Target: UPF0250 protein ENI98_02505, from Gammaproteobacteria bacterium (possibly one domain of it): MSTENTLFEFPCEFPLKVMGRHAGEFENHVRQIVARHVDEAEILESKSRPSNNGNFLSVTVIIQAQSKQQLDRIYLDLNASNAVLMTL
Starting nanobody, numbered sequentially from its first residue: QVQLQESGGGLVQAGGSLRLSCAASGRTSSDFVMGWFRQAPGKEREFVTAILWDEDVLNYADSVKGRFTISRDNAKNTAYLQMNSLKPEDTAVYYCAGKDLNSGNGYGSFAYWGQGTQVTVSS

Folding the sequences together gives this model.
């Protein structure tokens, strides 16, 4: 789910949360998609956490989001990726 | 197929608590995400929380962190949302949702939805 509220004031810190299978390249894959739309200086934090059974990886990329249109484009590309099982 | 049915909604005073239930008949995969969403009148549906069935809580919306807890009972094939310290702004129809992670791509989101249960928090 890409948005949680109807009242975003931009720019804002926005956590992009994405889940995929735990493959060694999944976090980098997510970062590469995000980097198509966000300057490196505005990618504030990137972290991942494997599921308890180790089968899935949750990746969080916190960005300084500039607009709703920017977020929509990011989510469009994330949802188009076969490696991305879910956006949260 | 998976069918989701919510229960436990009602009227409660601010500061009170409710526990919502979501019975998930037909779910057999442990790679299943259960979530809760809510929709207040005139507003878009918003994410509340989600749990990967046999593992961890995946996320909580900032507006509910520290007050709401998602859990599940495997024997009853049921997910729960414990809602504490309720506020009038928590008033909404609450929807249970589900996704089988083995069923496809990441396009879209939750594939299974319940009919919703009304929660009303009076001031």
């Amino acid at each position: 789910m890409s948005t949680e509220n109807t009242l975003f004031e931009f720019p804002c810190e926005f956590p992009l949360k994405v889940m995929g299978r735990h493959a060694g390249e999944f976090e980098n894959h997510v970062r590469q998609i995000v980097a198509r739309h966000v300057d490196e200086a505005e990618i504030l934090e990137s972290k991942s956490r494997p599921s308890n059974n180790g089968n899935f990886l949750s990746v969080t990329v916190i960005i300084q989001a500039q607009s709703k249109q920017q977020l929509d484009r990011i989510y469009l590309d994330l949802n188009a990726s076969n490696a991305v099982l879910m956006t949260l | 197929q998976v069918q989701l049915q919510e229960s436990g909604g009602g009227l409660v005073q601010a500061g009170g608590s409710l526990r919502l239930s979501c019975a998930a008949s037909g779910r057999t995969s442990s790679d299943f995400v259960m979530g809760w969403f809510r929709q207040a009148p005139g507003k878009e549906r918003e994410f509340v929380t989600a749990i990967l069935w046999d593992e961890d809580v995946l996320n909580y919306a900032d507006s509910v962190k520290g007050r709401f807890t998602i859990s599940r009972d495997n024997a009853k094939n049921t997910a729960y949302l414990q809602m504490n310290s309720l506020k009038p702004e928590d008033t909404a129809v609450y929807y249970c949702a589900g996704k089988d992670l083995n069923s496809g791509n990441g396009y879209g989101s939750f594939a299974y939805w319940g009919q919703g249960t009304q929660v009303t928090v009076s001031s």

Every structure described here, and every gain, loss or neutral result, is a computational estimate, not a laboratory measurement.

## Variant 1: Y107A

The first substitution, Y107A in CDR3, was predicted to be neutral, so the starting design remained the parent. Y107 had made no lasting contact with the target. The much smaller alanine rested against the target's V84 and M86, and elsewhere the binder's N59 picked up packing on target L88. Against that, the binder's K65 now lay close to target K17, placing two positive charges near each other. A plausible reading is that these small changes roughly cancelled.

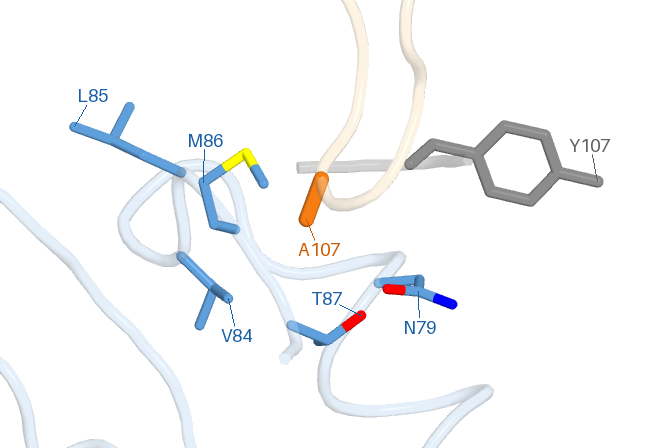
Close-up of Y107A, with the old side chain in gray, the new one in orange and the target's N79, V84, L85, M86 and T87 in blue. In every panel, a dashed line is a polar contact in that particular model; the text counts only contacts that most of the models share.

## Variant 2: L101G

Next came L101G, also in CDR3, and predicted binding was weaker; the parent was kept. In the parent, L101 packed on two greasy target residues, M19 and F56. Glycine has no side chain to put there, and the model could no longer place the binder on the target with confidence. The likely reason is the loss of that hydrophobic contact.

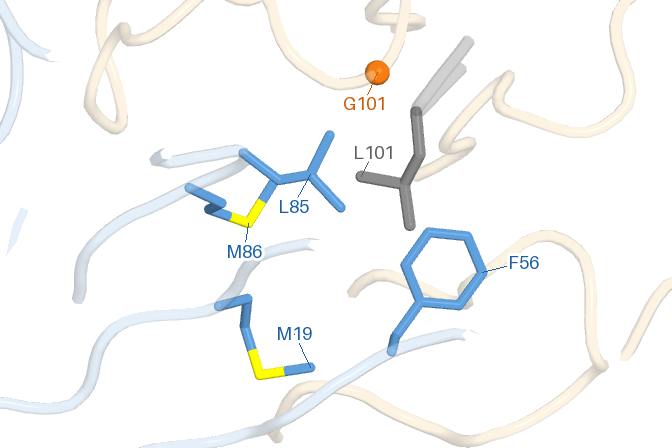
Close-up of L101G with the target's M19, F56, L85 and M86.

## Variant 3: L101V

The same position was then given a milder change, L101V. This too was computed to be unfavorable, and the parent stood. Valine is hydrophobic like leucine, but smaller. Again no dependable placement emerged, so the packing of L101 on target M19 and F56 could not be shown to survive. Taken with L101G, this suggests that the size of the side chain matters here, as well as its greasy character.

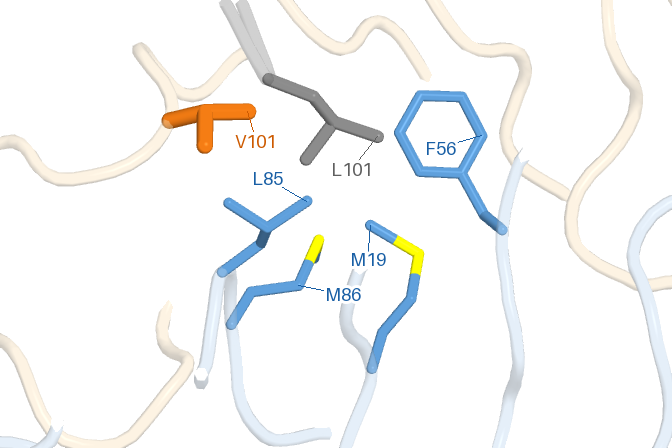
Close-up of L101V with the target's M19, F56, L85 and M86.

## Variant 4: N59Y

In CDR2, N59Y was predicted to make no real difference, and the parent was unchanged. N59 packed on target K17, and so did the tyrosine that replaced it. The larger aromatic ring gained no new partner in the model, which fits the flat result.

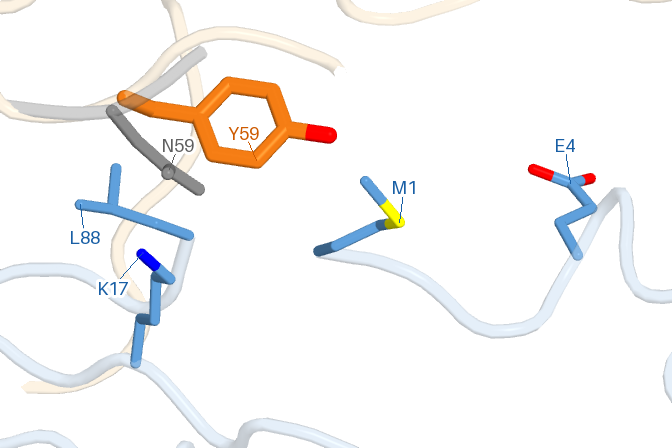
Close-up of N59Y with the target's M1, E4, K17 and L88.

## Variant 5: F32L, D100R, L101P, G106N

This variant combined four substitutions: F32L in CDR1 and D100R, L101P and G106N in CDR3. It was predicted to bind far more weakly, and the parent was retained. F32 and D100 had no lasting target contact beforehand, and G106 only grazed target N79. L101 was the one residue of the four with substantial packing, on target M19 and F56. The model found no reliable position for the altered binder. Losing L101 is a reasonable suspect, given the two earlier variants, but the four changes were not separated.

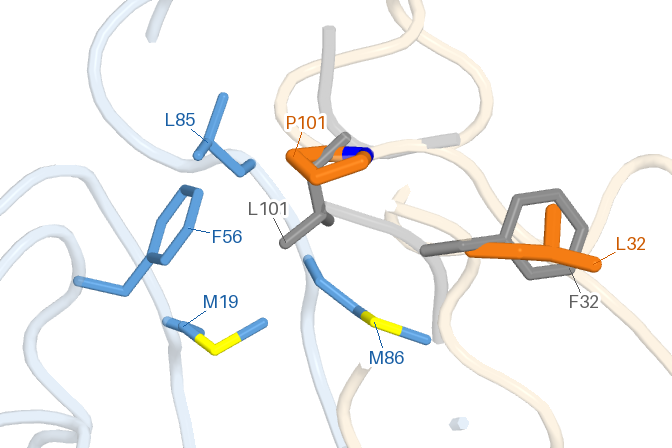
Close-up of L101P and F32L, with the variant laid onto the parent's pose, and the target's M19, F56, L85 and M86.

## Variant 6: D56T

A single CDR2 substitution, D56T, gave a predicted gain, and the variant became the new parent. D56 had formed a salt bridge with target R49 and a hydrogen bond to target N52. Threonine gave up the salt bridge, but it packed on target S51 and hydrogen-bonded to N52, both to its side chain and to its backbone. The whole pose shifted as well: the binder's L52 now packed on target M19, and its D54 hydrogen-bonded to S51 and to the backbone of N52. One inference is that a small, uncharged polar side chain suits this polar stretch of the target, and that the new network outweighed the lost charge pair.

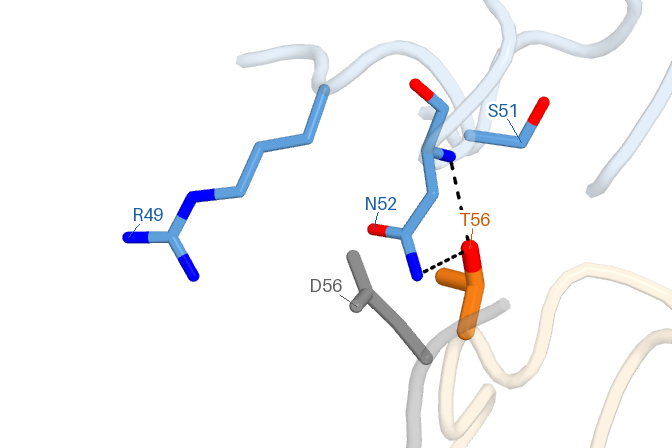
Close-up of D56T with the target's R49, S51 and N52.

## Variant 7: Y107P

Position 107 returned with a different replacement, Y107P. Predicted binding was stronger, and this variant became the parent. Y107 had only brushed target N79, V84 and L85, whereas the proline packed on N79. That contact is modest, and alanine had also gained packing at this position without any predicted benefit. The contacts alone therefore do not explain why proline did better.

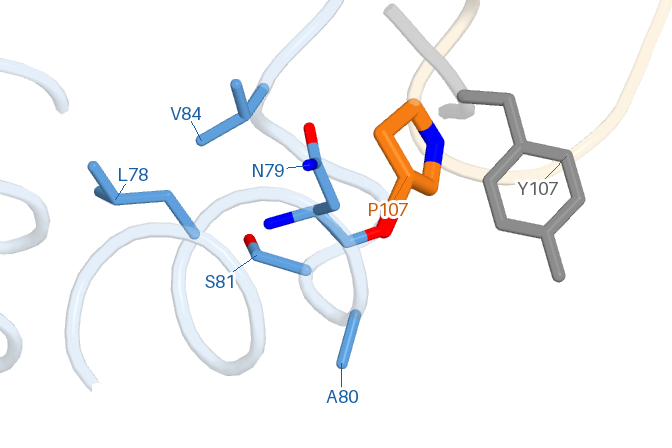
Close-up of Y107P with the target's L78, N79, A80, S81 and V84.

## Variant 8: T28I, V33A, T56D, G106N

Four substitutions arrived together: T28I and V33A in CDR1, T56D in CDR2, which restored the original aspartate, and G106N in CDR3. The set was predicted to be strongly deleterious, and the parent was kept. Residue 28 touched nothing on the target before or after. V33 had packed on target M86, but the shorter alanine hardly reached it. D56 packed on N52 without the hydrogen bonds threonine had made, and N106 lost even the slight contacts of G106. Elsewhere, the salt bridge between the binder's D31 and target R21 disappeared, as did the packing of P107 on N79. The losses were spread widely, so no single substitution can be blamed.

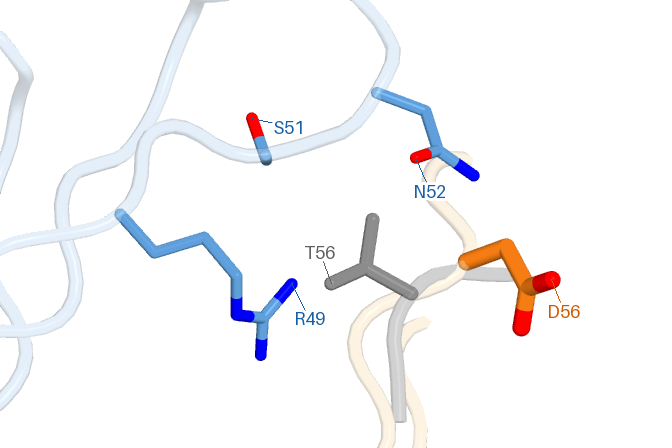
Close-up of T56D with the target's R49, S51 and N52.

## Variant 9: W53S, E55G, N59Q, G106N

Another group of four followed: W53S, E55G and N59Q in CDR2, with G106N in CDR3. Together they were computed to be favorable, and the variant became the parent. W53 had no lasting target contact, and nor did S53. Residue 55 grazed target N52 in both versions, and residue 106 stayed at the margin, near N79. The clearest direct change was at 59, where glutamine kept the packing on target K17 and added a hydrogen bond to it. The binder's D31 also gained packing on target F56. The longer polar side chain at 59 may have helped, but the gain belongs to the group.

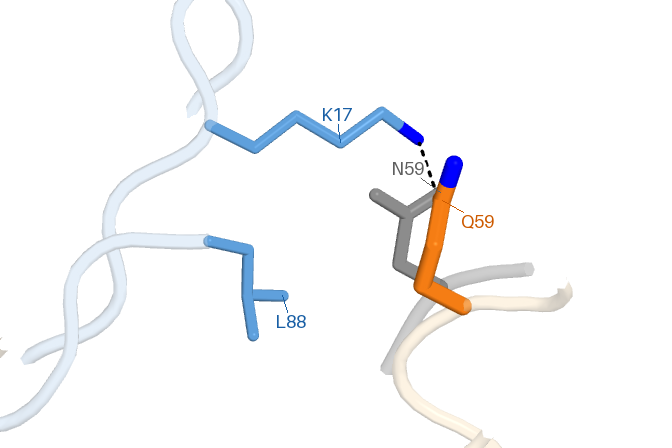
Close-up of N59Q with the target's K17 and L88.

## Variant 10: A111D

A111D, near the end of CDR3, was predicted to be beneficial and was carried forward as the new parent. Neither the alanine nor the aspartate touched the target. Elsewhere, the backbone of the binder's G108 gained a hydrogen bond to target N79, while L52 lost its packing on F56. These indirect changes point in opposite directions, and the contacts do not account for the improvement.

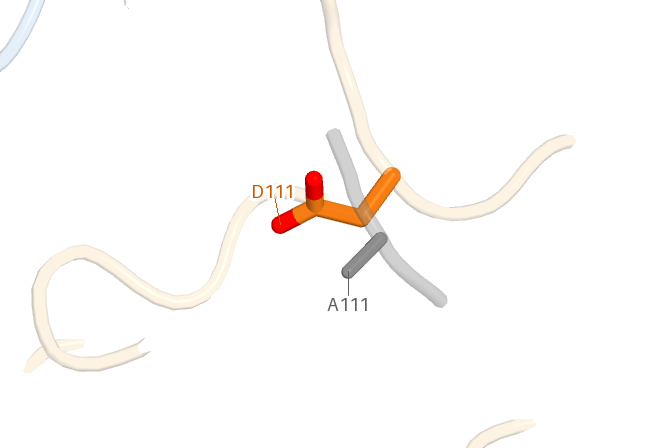
Close-up of A111D, where no target residue is close enough to be drawn.

## Variant 11: D54W

In CDR2, D54W produced a large predicted loss, and the parent stayed. D54 was heavily engaged: its side chain hydrogen-bonded to target S51 and to the backbone of N52 and N53, its own backbone hydrogen-bonded to N52, and it packed on both asparagines. With tryptophan there, the model had no trustworthy pose. A bulky, mostly hydrophobic side chain probably cannot replace a small charged one in such polar surroundings.

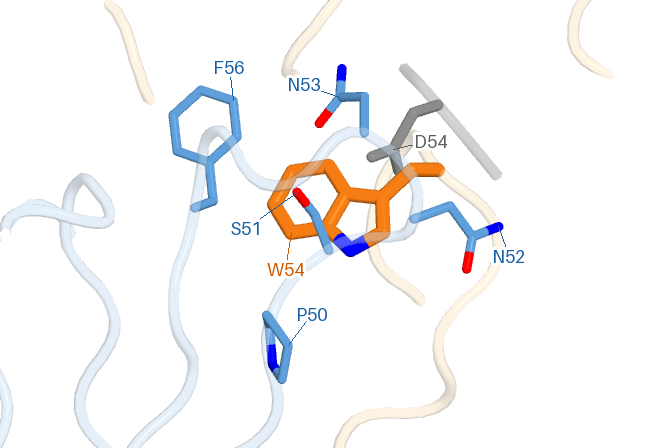
Close-up of D54W with the target's P50, S51, N52, N53 and F56.

## Variant 12: D54N

D54N was a far gentler change at the same site, yet the variant was again predicted to bind much more weakly, and the parent held. Asparagine is close to aspartate in size but carries no charge. N54 kept its backbone hydrogen bond to target N52 and some packing there, but the side-chain hydrogen bonds to S51 and to the backbone of N52 and N53 were gone. The binder's D31 lost its salt bridge with R21, and T56 lost its packing on S51 and its bond to the backbone of N52. New hydrogen bonds from R45 to N5 and from S53 to N52 did not compensate. The inference is that the negative charge of D54 matters, not just its size.

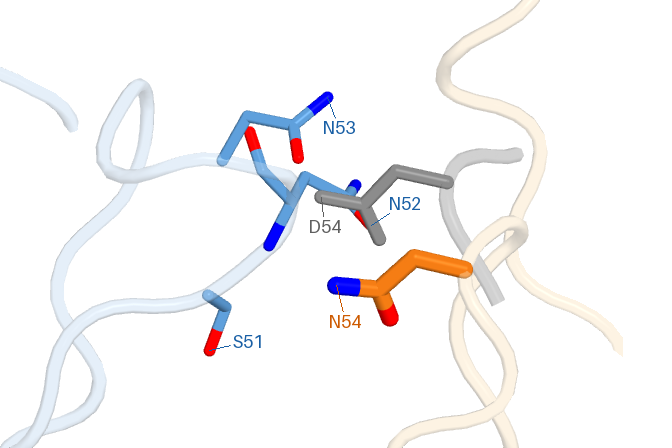
Close-up of D54N with the target's S51, N52 and N53.

## Variant 13: D31N, V33I, L52M, D54F

This variant joined D31N and V33I in CDR1 to L52M and D54F in CDR2. Predicted binding was far weaker, and the parent was unchanged. All four positions had been in use: D31 in a salt bridge with target R21 and against F56, V33 on M86, L52 on M19, and D54 in its hydrogen bonds to S51, N52 and N53. No confident placement remained. Replacing D54 had been costly on its own twice before, so D54F may have contributed heavily, but the shares of the other three are unknown.

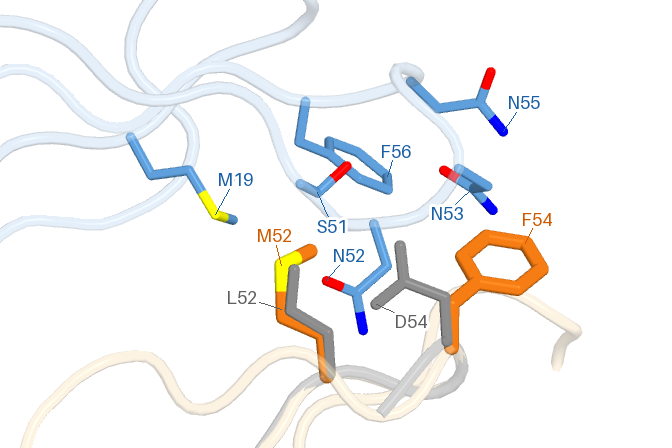
Close-up of D54F and L52M, with the variant laid onto the parent's pose, and the target's M19, S51, N52, N53, N55 and F56.

## Variant 14: L101K

L101K brought a large predicted loss, and the parent was kept. By this stage L101 packed on target M19, F56 and M86. Lysine is long enough to reach across a similar space, but it ends in a positive charge, and the model could not dock this variant reliably. A charge is probably poorly suited to so hydrophobic a patch.

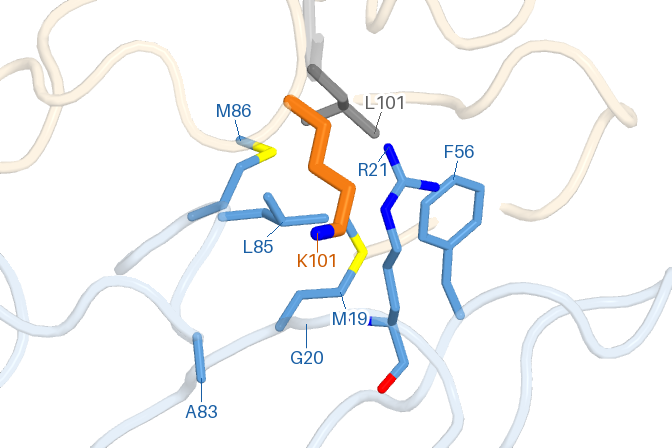
Close-up of L101K, with the variant laid onto the parent's pose, and the target's M19, G20, R21, F56, A83, L85 and M86.

## Variant 15: T56Q

With T56Q in CDR2, the variant was predicted to bind more weakly, leaving the parent in place. T56 had packed on target S51 and hydrogen-bonded to both the side chain and the backbone of N52. Glutamine packed on S51 and N52 but made neither hydrogen bond. It is polar too, so its greater length is the likelier problem.

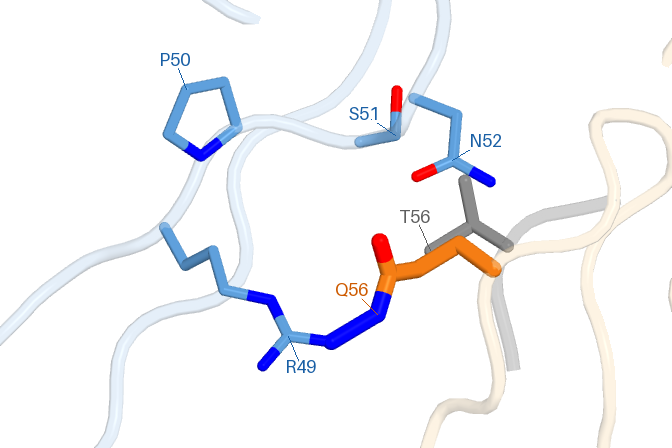
Close-up of T56Q with the target's R49, P50, S51 and N52.

## Variant 16: Q59W

Q59W, in CDR2, gave a predicted gain and became the new parent. Q59 had packed only on target K17. The tryptophan spread over K17, V18, M19, M86 and L88. Around it, L101 added packing on L85, the backbone of L58 gained a hydrogen bond to R49, and L52 moved from M19 to F56; the bond from G108 to N79 was lost. The likely reason for the gain is the large hydrophobic surface of tryptophan, which found several greasy partners where the earlier tyrosine had found only K17.

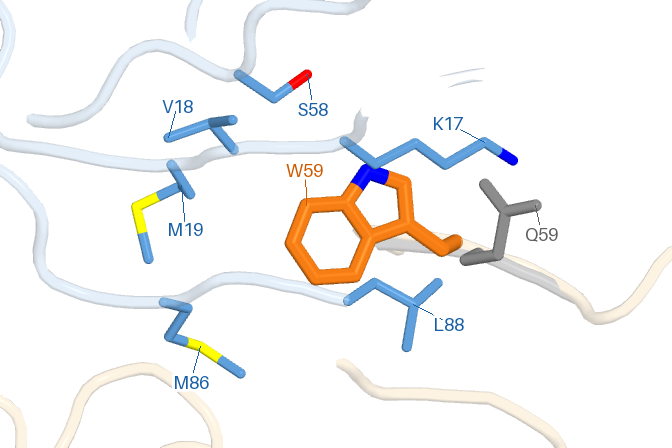
Close-up of Q59W with the target's K17, V18, M19, S58, M86 and L88.

## Variant 17: K99S

K99S, in CDR3, was computed to be unfavorable, and the parent remained. K99 had packed on target M86, which the much shorter serine hardly touched. L58 also lost its packing on M86, and the backbone hydrogen bond between P107 and T87 vanished. W59 gained a hydrogen bond to S58 and packing on T87, but this was not enough. The long carbon chain of lysine was probably what mattered here.

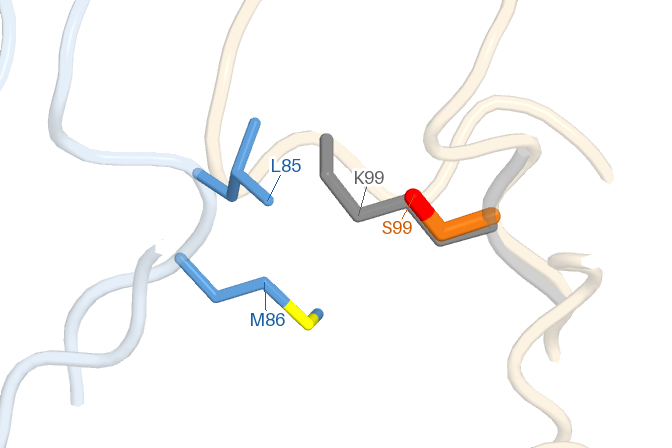
Close-up of K99S with the target's L85 and M86.

## The final design

The best design was therefore the Q59W variant, which also carried D56T, Y107P, W53S, E55G, G106N and A111D. It was predicted to bind far more tightly than the starting nanobody.

Final design: QVQLQESGGGLVQAGGSLRLSCAASGRTSSDFVMGWFRQAPGKEREFVTAILSDGTVLWYADSVKGRFTISRDNAKNTAYLQMNSLKPEDTAVYYCAGKDLNSGNNPGSFDYWGQGTQVTVSS

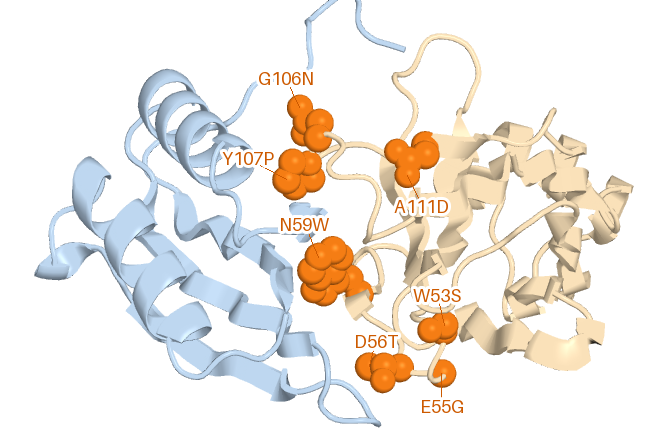
The whole final complex, with the target in pale blue, the binder in pale orange and the side chains that differ from the start as orange spheres.

## What this target wants from a binder

The predictions favor a binder that serves two neighboring surfaces, one greasy and one polar.

The greasy surface includes target M19, F56, L85, M86 and L88. Here the predictions favor leucine at 101: glycine, valine and lysine each lost on their own, and proline lost within a group. They also favor a broad tryptophan at 59, and a long side chain such as lysine at 99. V33 and F110 pack on M86 as well, but 33 was changed only within losing groups and 110 was never tested.

The polar surface runs through target S51, N52 and N53. It favors aspartate at 54, where even asparagine was costly, and threonine at 56, which did better than aspartate in a direct swap and better than glutamine. Nearby, D31 and N102 both engage target R21, though neither was tested alone.

Proline at 107 and aspartate at 111 were favored without a clear explanation from the contacts. The roles of S53, G55 and N106 remain open, since they were never isolated; N106 appeared in both losing and winning groups.

What the predictions advise against is shrinking or charging residue 101, replacing the aspartate at 54, lengthening residue 56 and shortening residue 99.